# Tuning a nanobody against a Staphylococcus equorum DUF2513 protein

The starting design is a 113-residue nanobody that sits against a mostly helical surface of a DUF2513 domain-containing protein from Staphylococcus equorum.

Target sequence: MDYFKLYETILLALRNTEIDDGYKLMKHLSYDPYIQKLRSEKDEQIIKKDIFNVVDNALTDNVIKGTRNPTMDEPVYCFKGLSTKGHKYLDLLSDDSNFKKLKKFAKKQGASISAFSLNYLLDNLLQ

Starting nanobody: EVQLVESGGGVVQPGGSLRLSCVASRITDGGISIAWYRQTPGNQRDWLATIGSSGRTNYADSVKGRFTVSRDNAKNTVYLQMNSLRPEDTALYYCRDFWVGYWGQGTLVTVSS

Co-folded model of the target and the binder:
Amino acid sequence: MDYFKLYETILLALRNTEIDDGYKLMKHLSYDPYIQKLRSEKDEQIIKKDIFNVVDNALTDNVIKGTRNPTMDEPVYCFKGLSTKGHKYLDLLSDDSNFKKLKKFAKKQGASISAFSLNYLLDNLLQ
Amino acid sequence: EVQLVESGGGVVQPGGSLRLSCVASRITDGGISIAWYRQTPGNQRDWLATIGSSGRTNYADSVKGRFTVSRDNAKNTVYLQMNSLRPEDTALYYCRDFWVGYWGQGTLVTVSS
Repeated sequence: MDYFKLYETILLALRNTEIDDGYKLMKHLSYDPYIQKLRSEKDEQIIKKDIFNVVDNALTDNVIKGTRNPTMDEPVYCFKGLSTKGHKYLDLLSDDSNFKKLKKFAKKQGASISAFSLNYLLDNLLQ
Repeated sequence: EVQLVESGGGVVQPGGSLRLSCVASRITDGGISIAWYRQTPGNQRDWLATIGSSGRTNYADSVKGRFTVSRDNAKNTVYLQMNSLRPEDTALYYCRDFWVGYWGQGTLVTVSS
């Protein structure tokens, strides 16, 4: 299960406030070593969908600051960095022991991790 | 910055075939993933097919079995072979860098009897 690694990767990118829109995010991620590994293993359409599922969840959960504006084509994203909660979650995800706990929880549930908000997972598994 | 230009559109009868071309100004390091889309007036662009940097291909269910995407790296070109064309395939067709790209002018395909 790589959802938590993907989430961490995206938060690391968006901590840099120069990455302030969806194009800059996708450009940054296209060169990221973890994303490059995924591109060799999985269909790129699935990876892109998973990235935007994480972004949408993070916006909804107030983990990242920004907006998602629908258009006739693809949504337009604007980003203003991580919230205070977002910085805390990045710190928790970067700890290997927390990362292992999240992976064990996801495996036991047998369900897509995207069915759970990050708030729920971190509040119920860590501390 | 890679520039992508679509071509090969035209008028064709139902059941016919066309091959669209997507020509890149250059191929970037690490490979480039190219996706084809189409758009009818008043609607969003629909994804059709992707050819990844590894050569892996993926198709929308609506075109699977009829459309084939391929790459000729020597010519910096990606092709969309469209077979068994139907009137509902009439649209403006675009290619784009799947990850980081802008929309071009597109190439018009008209399928009519």

Residues are numbered sequentially along each chain, not by an antibody scheme. The structures are models, and every statement about binding is a prediction drawn from them, not a measurement.

The nanobody's CDR3 loop lays F98, W99 and V100 against the target's helices. S33 in CDR1 hydrogen-bonds to target R39 and E44, while R56 and N58 in CDR2 meet target D43. The framework joins in too: W47 rests on target Q45, and Q44 and R45 reach a target loop at M72 and D73. Each mutant below alters the nanobody, building on the best design so far and being compared with it.

## 1. R56→K

In CDR2, R56 lies against target D43 and forms a salt bridge with it. Swapping in lysine leaves predicted affinity about the same. K56 keeps the positive charge but only grazes target K42 and D43, which suggests that the salt bridge contributes little.

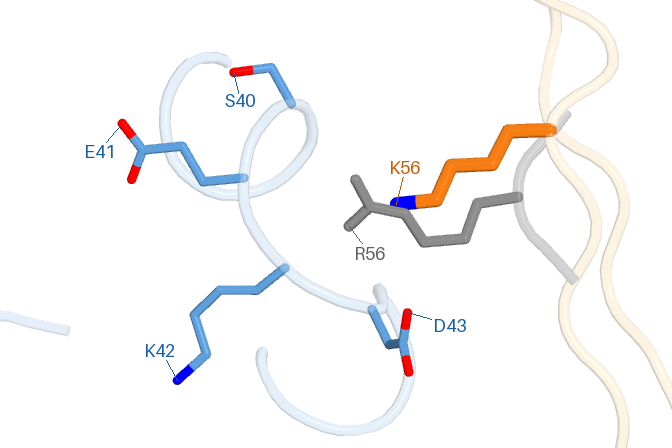
R56→K beside target S40, E41, K42 and D43, with the old side chain in gray, the new one in orange and target residues in blue. Here and below, any dashes link polar atoms that lie close in one sampled model; the text goes by what most predictions agree on, which may be fewer bonds.

## 2. Y102→N

Y102 in CDR3 makes only glancing contact with target Y23. Asparagine here has little effect on predicted binding. N102 has no lasting contact with the target, so the aromatic ring probably adds little at this edge of the interface.

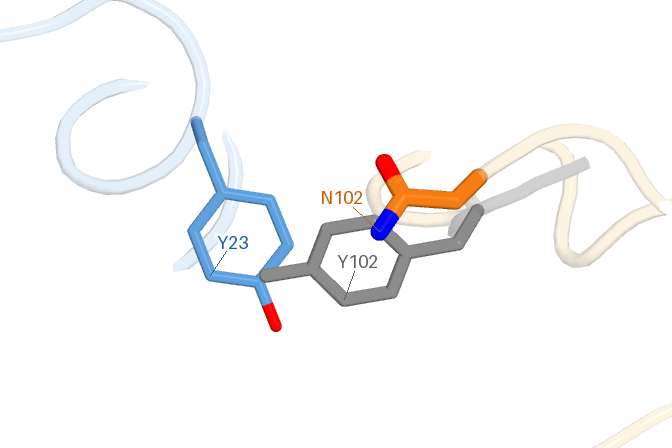
Y102→N near target Y23.

## 3. S33→R

The small S33 in CDR1 hydrogen-bonds to target R39 and E44. With arginine, predicted affinity decreases sharply, and the nanobody no longer has a reliable modeled position. Arginine could in principle pair with target E44, but it is probably too long for this space, and it brings a positive charge toward target R39.

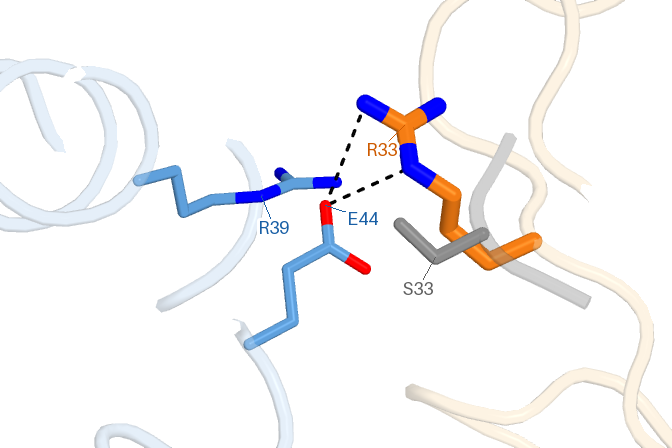
S33→R with target R39 and E44.

## 4. R56→H

Histidine replaces the CDR2 arginine that forms a salt bridge with target D43. Predicted binding holds steady. H56 makes no persistent target contact, while nanobody N58 gains a hydrogen bond to target D43. That bond may compensate, or the arginine may simply be dispensable.

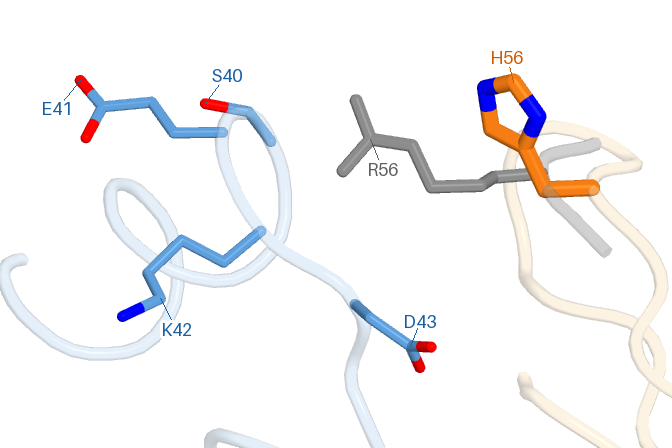
R56→H alongside target S40 through D43.

## 5. W99→D

W99 in CDR3 nestles among target M26, S30, I35, R39, I47 and I51, and hydrogen-bonds to target E44. Aspartate is predicted to diminish binding greatly. No dependable pose emerges for this mutant. A short, charged side chain likely leaves the largely hydrophobic pocket empty, and it may also repel target E44.

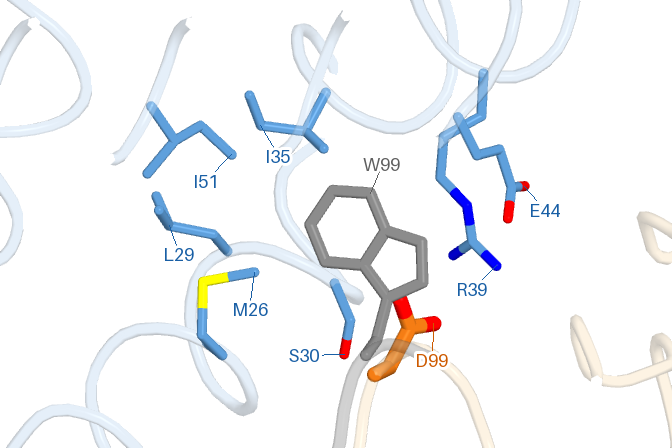
W99→D laid onto the earlier design's pose, among target M26, L29, S30, I35, R39, E44 and I51.

## 6. R56→L

This mutation trades R56 and its salt bridge to target D43 for a nonpolar leucine. Predicted affinity is essentially unchanged. L56 finds no stable partner on the target, another sign that the position does not need a charge.

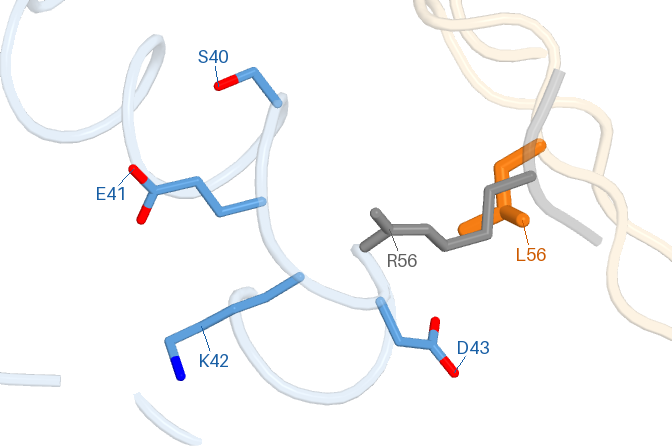
R56→L next to target S40 through D43.

## 7. F98→N

In CDR3, F98 rests against target E44, Q45 and K48, and its backbone hydrogen-bonds to that lysine. The asparagine mutant is predicted to bind about as well.

N98 keeps the backbone bond, and neighboring W99 gains packing against target E44 and a backbone bond to target K48. Meanwhile, nanobody R45 loses its backbone bond and salt bridge to target D73, and nanobody W47 loses its packing on target Q45. The gains may offset the losses.

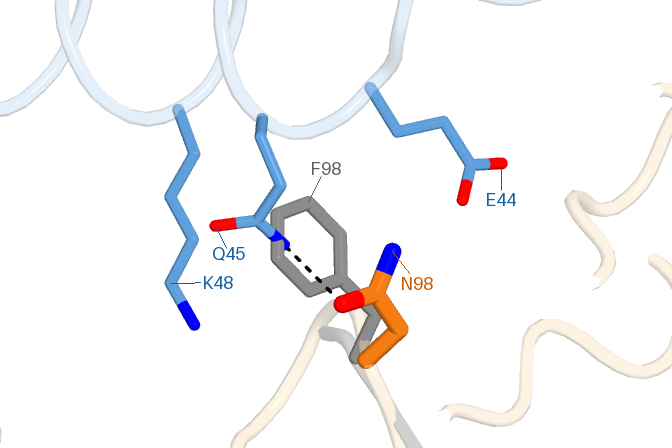
F98→N with target E44, Q45 and K48.

## 8. W99→Y

Tyrosine takes the place of W99, which fills the pocket around target M26, I35, I47 and I51. Predicted affinity decreases steeply, and the complex cannot be modeled with confidence. Aromatic character alone seems insufficient: tyrosine's single ring is smaller than tryptophan's indole and puts its polar group elsewhere.

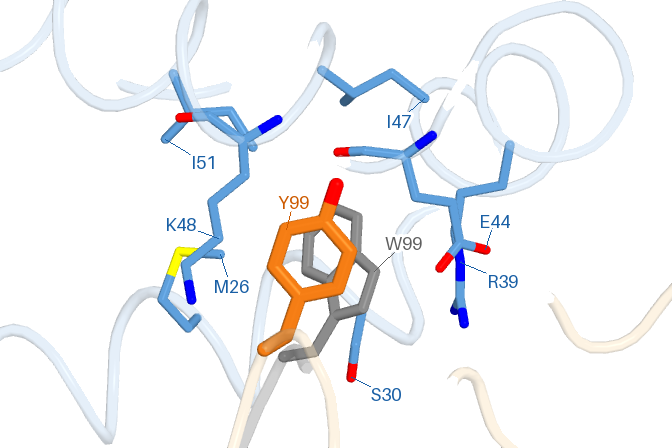
W99→Y superimposed on the earlier design's pose, with target M26, S30, R39, E44, I47, K48 and I51.

## 9. N58→S

N58 in CDR2 leans on target D43 without a hydrogen bond. Serine is predicted to boost binding, and this mutant becomes the best design so far. S58 hydrogen-bonds to target D43, and the backbone of nanobody G31 gains a bond to target R39. The shorter side chain plausibly places its hydroxyl at a good distance from the aspartate's carboxylate.

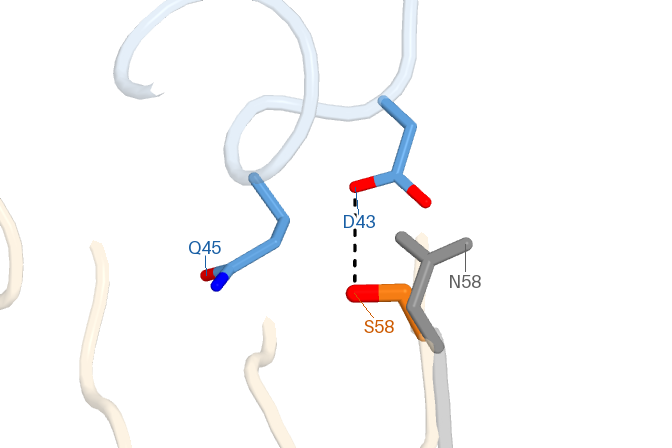
N58→S beside target D43 and Q45.

## 10. R56→I

With S58 in place, nanobody R56 hydrogen-bonds to the backbone of target S40. Predicted affinity increases with isoleucine, so R56→I is carried forward alongside N58→S.

I56 packs against target K42 and D43. Nearby, nanobody S54 gains a hydrogen bond to the backbone of target R39 and contact with target S40, although nanobody R45 loses its backbone bond to target D73. Isoleucine branches close to the backbone, which may help seat CDR2. Leucine gave no such benefit, but it was tried with N58 present, so either shape or context could account for the difference.

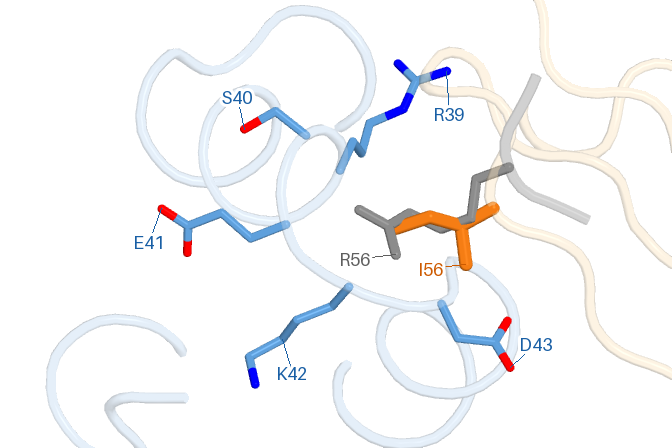
R56→I against target R39 through D43.

## 11. S53→T

S53 in CDR2 hydrogen-bonds to target E44 through both its backbone and its side chain. Threonine makes no appreciable difference to predicted affinity, and serine stays. T53 preserves both bonds, presumably because it retains the hydroxyl and has room for its extra methyl group.

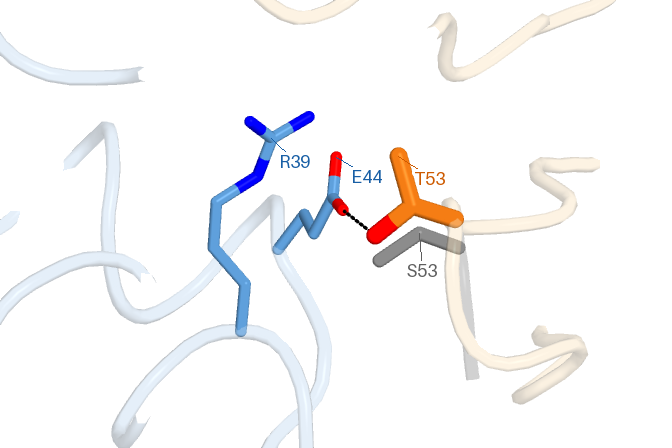
S53→T near target R39 and E44.

## 12. T50→I

T50 in CDR2 just brushes target Q45. The change to isoleucine is predicted to boost binding, and it joins N58→S and R56→I in the best design so far. I50 makes only faint contact with target D43, E44 and Q45. It may fill space a little better, but the contacts do not clearly explain the gain.

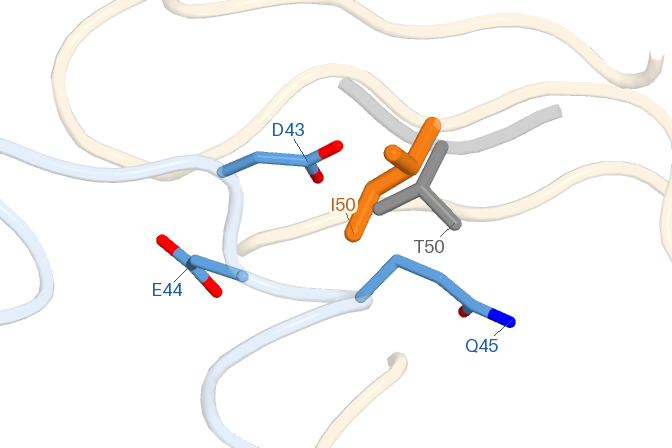
T50→I facing target D43, E44 and Q45.

## 13. W99→L

Leucine replaces W99, whose pocket now includes target L29 as well. The result is a large decrease in predicted affinity, with no trustworthy pose. Leucine is hydrophobic, but it probably cannot cover the same surface as the broad indole, and its side chain offers no hydrogen bond.

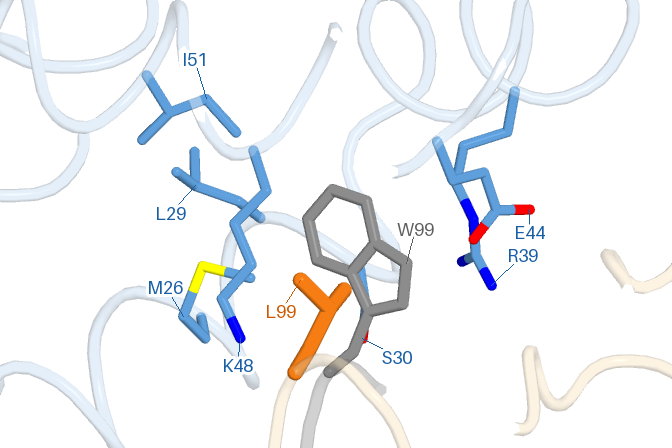
W99→L placed on the earlier design's pose, amid target M26, L29, S30, R39, E44, K48 and I51.

## 14. F98→Y

This mutation adds a hydroxyl to the CDR3 ring lying against target E44, Q45 and K48. It is predicted to diminish binding severely.

Y98 keeps the same contacts, but in CDR2, S54 loses its bond to the backbone of target R39 and I56 loses a contact with target E41. Local contacts do not explain the drop. Since the smaller asparagine was tolerated in the starting design, one possibility is that extra length nudges the nanobody out of position.

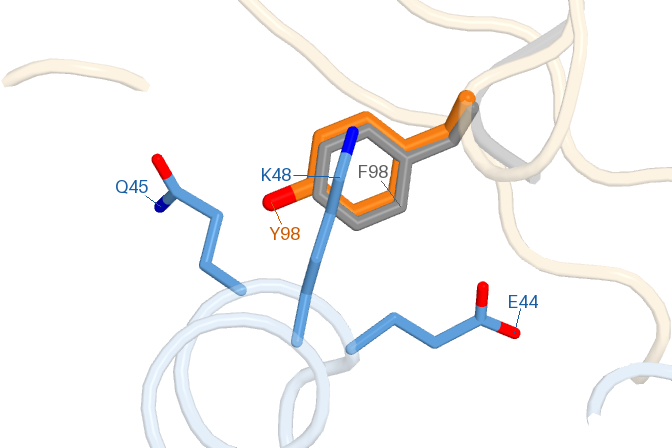
F98→Y against target E44, Q45 and K48.

## 15. S58→T

S58 in CDR2 hydrogen-bonds to target D43. With threonine, predicted affinity decreases. T58 touches the aspartate but lacks the bond, much as the original asparagine did. The added methyl group may turn the hydroxyl away from its partner. Nanobody I56 also loses its contact with target E41.

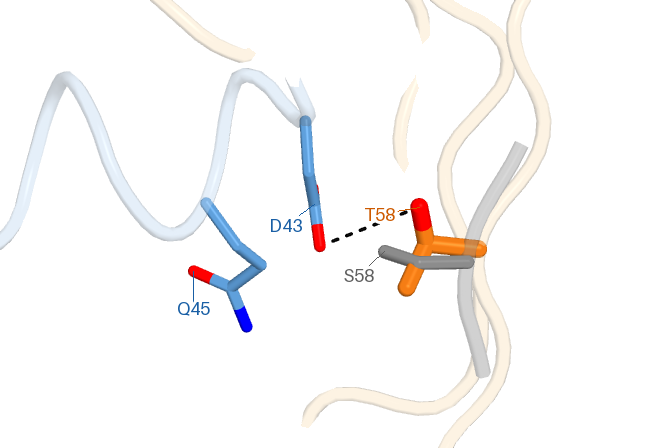
S58→T with target D43 and Q45.

## 16. R96→V

R96 in CDR3 forms a salt bridge with target E74 but also sits near the like charge of target K48. Valine leaves predicted binding roughly level, so arginine is retained.

V96 has no consistent target contact, and losing an attraction together with a repulsion may even out. Elsewhere, nanobody G30 gains a backbone bond to target R39, and nanobody I50 settles against target Q45. Nanobody W99 loses contact with target L29 and switches its hydrogen bond from target E44 to the backbone of target M26.

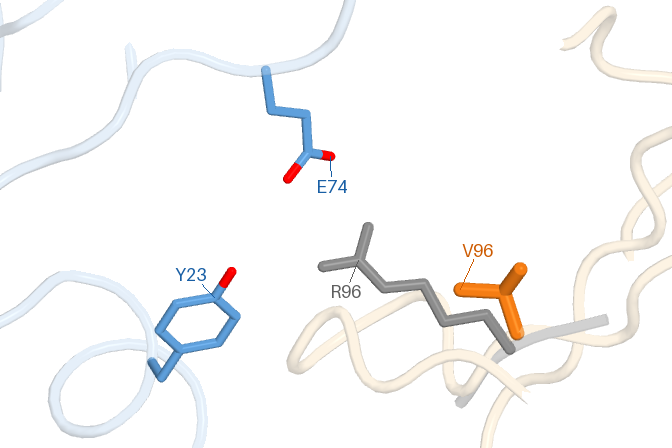
R96→V near target Y23 and E74.

## 17. W99→F

Phenylalanine stands in for W99, which occupies the target's hydrophobic pocket and bonds to target E44. Predicted affinity decreases dramatically, and the mutant's placement is uncertain. As with aspartate, tyrosine and leucine, the likely reason is that the replacement cannot match the indole's combination of size, shape and hydrogen-bond donor.

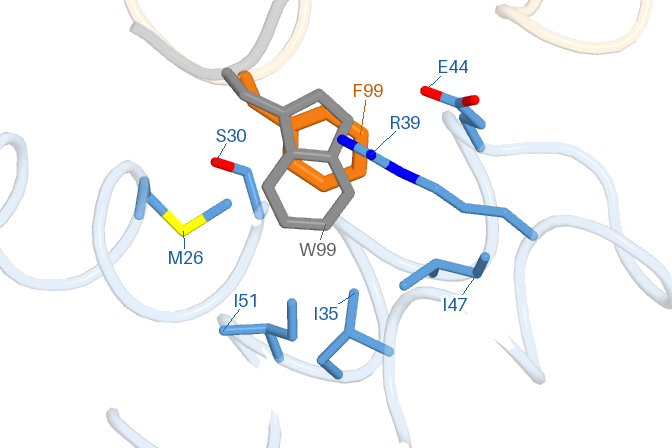
W99→F overlaid on the earlier design's pose, with target M26, S30, I35, R39, E44, I47 and I51.

## 18. S54→E

S54 in CDR2 bonds to the backbone of target R39 and rests on target S40. Glutamate is predicted to diminish binding by a wide margin.

E54 only skims target S40, nanobody S53 loses both bonds to target E44, and nanobody I56 loses contact with target E41. A charged glutamate side chain cannot donate serine's hydrogen bond, and its length and charge probably push CDR2 away from this acidic stretch.

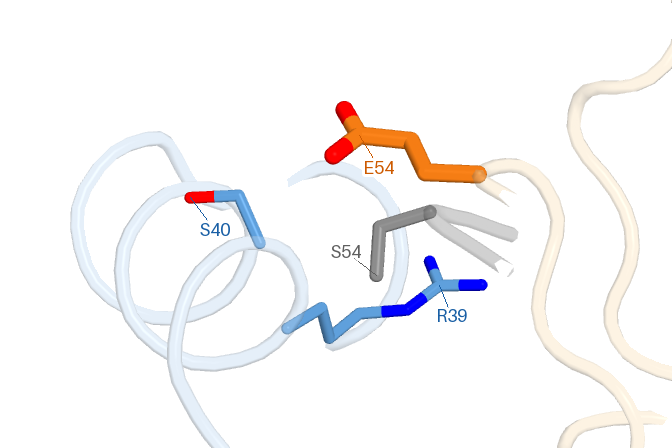
S54→E beside target R39 and S40.

## What this target wants from a binder

The best design overall is T50→I + R56→I + N58→S. Its predicted binding is far better than that of the starting design, and its interface is modeled with moderate confidence.

Final nanobody: EVQLVESGGGVVQPGGSLRLSCVASRITDGGISIAWYRQTPGNQRDWLAIIGSSGITSYADSVKGRFTVSRDNAKNTVYLQMNSLRPEDTALYYCRDFWVGYWGQGTLVTVSS

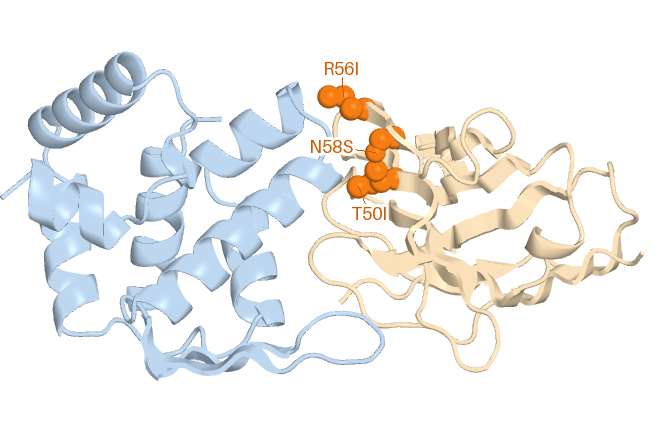
The whole final complex, with the target in pale blue, the nanobody in pale orange and the side chains that differ from the start as orange spheres.

Above all, the predictions favor tryptophan at nanobody position 99, in the pocket formed by target M26, L29, S30, I35, R39, I47 and I51. They also favor small hydrogen-bonding side chains along the target's polar stretch: nanobody S33 for target R39 and E44, serine or threonine at 53 for target E44, S54 for the backbone of target R39, and S58 for target D43. Isoleucine suits nanobody position 56, against target E41 through D43, and also position 50, for less obvious reasons.

The salt bridges from nanobody R56 and R96 appear dispensable, as does the ring of Y102. Position 98 accepts phenylalanine or, at least in the starting design, asparagine. The changes to avoid, by these predictions, are a smaller residue at 99, a long charged side chain in place of S33 or S54, and even the one-group additions that give tyrosine at 98 or threonine at 58.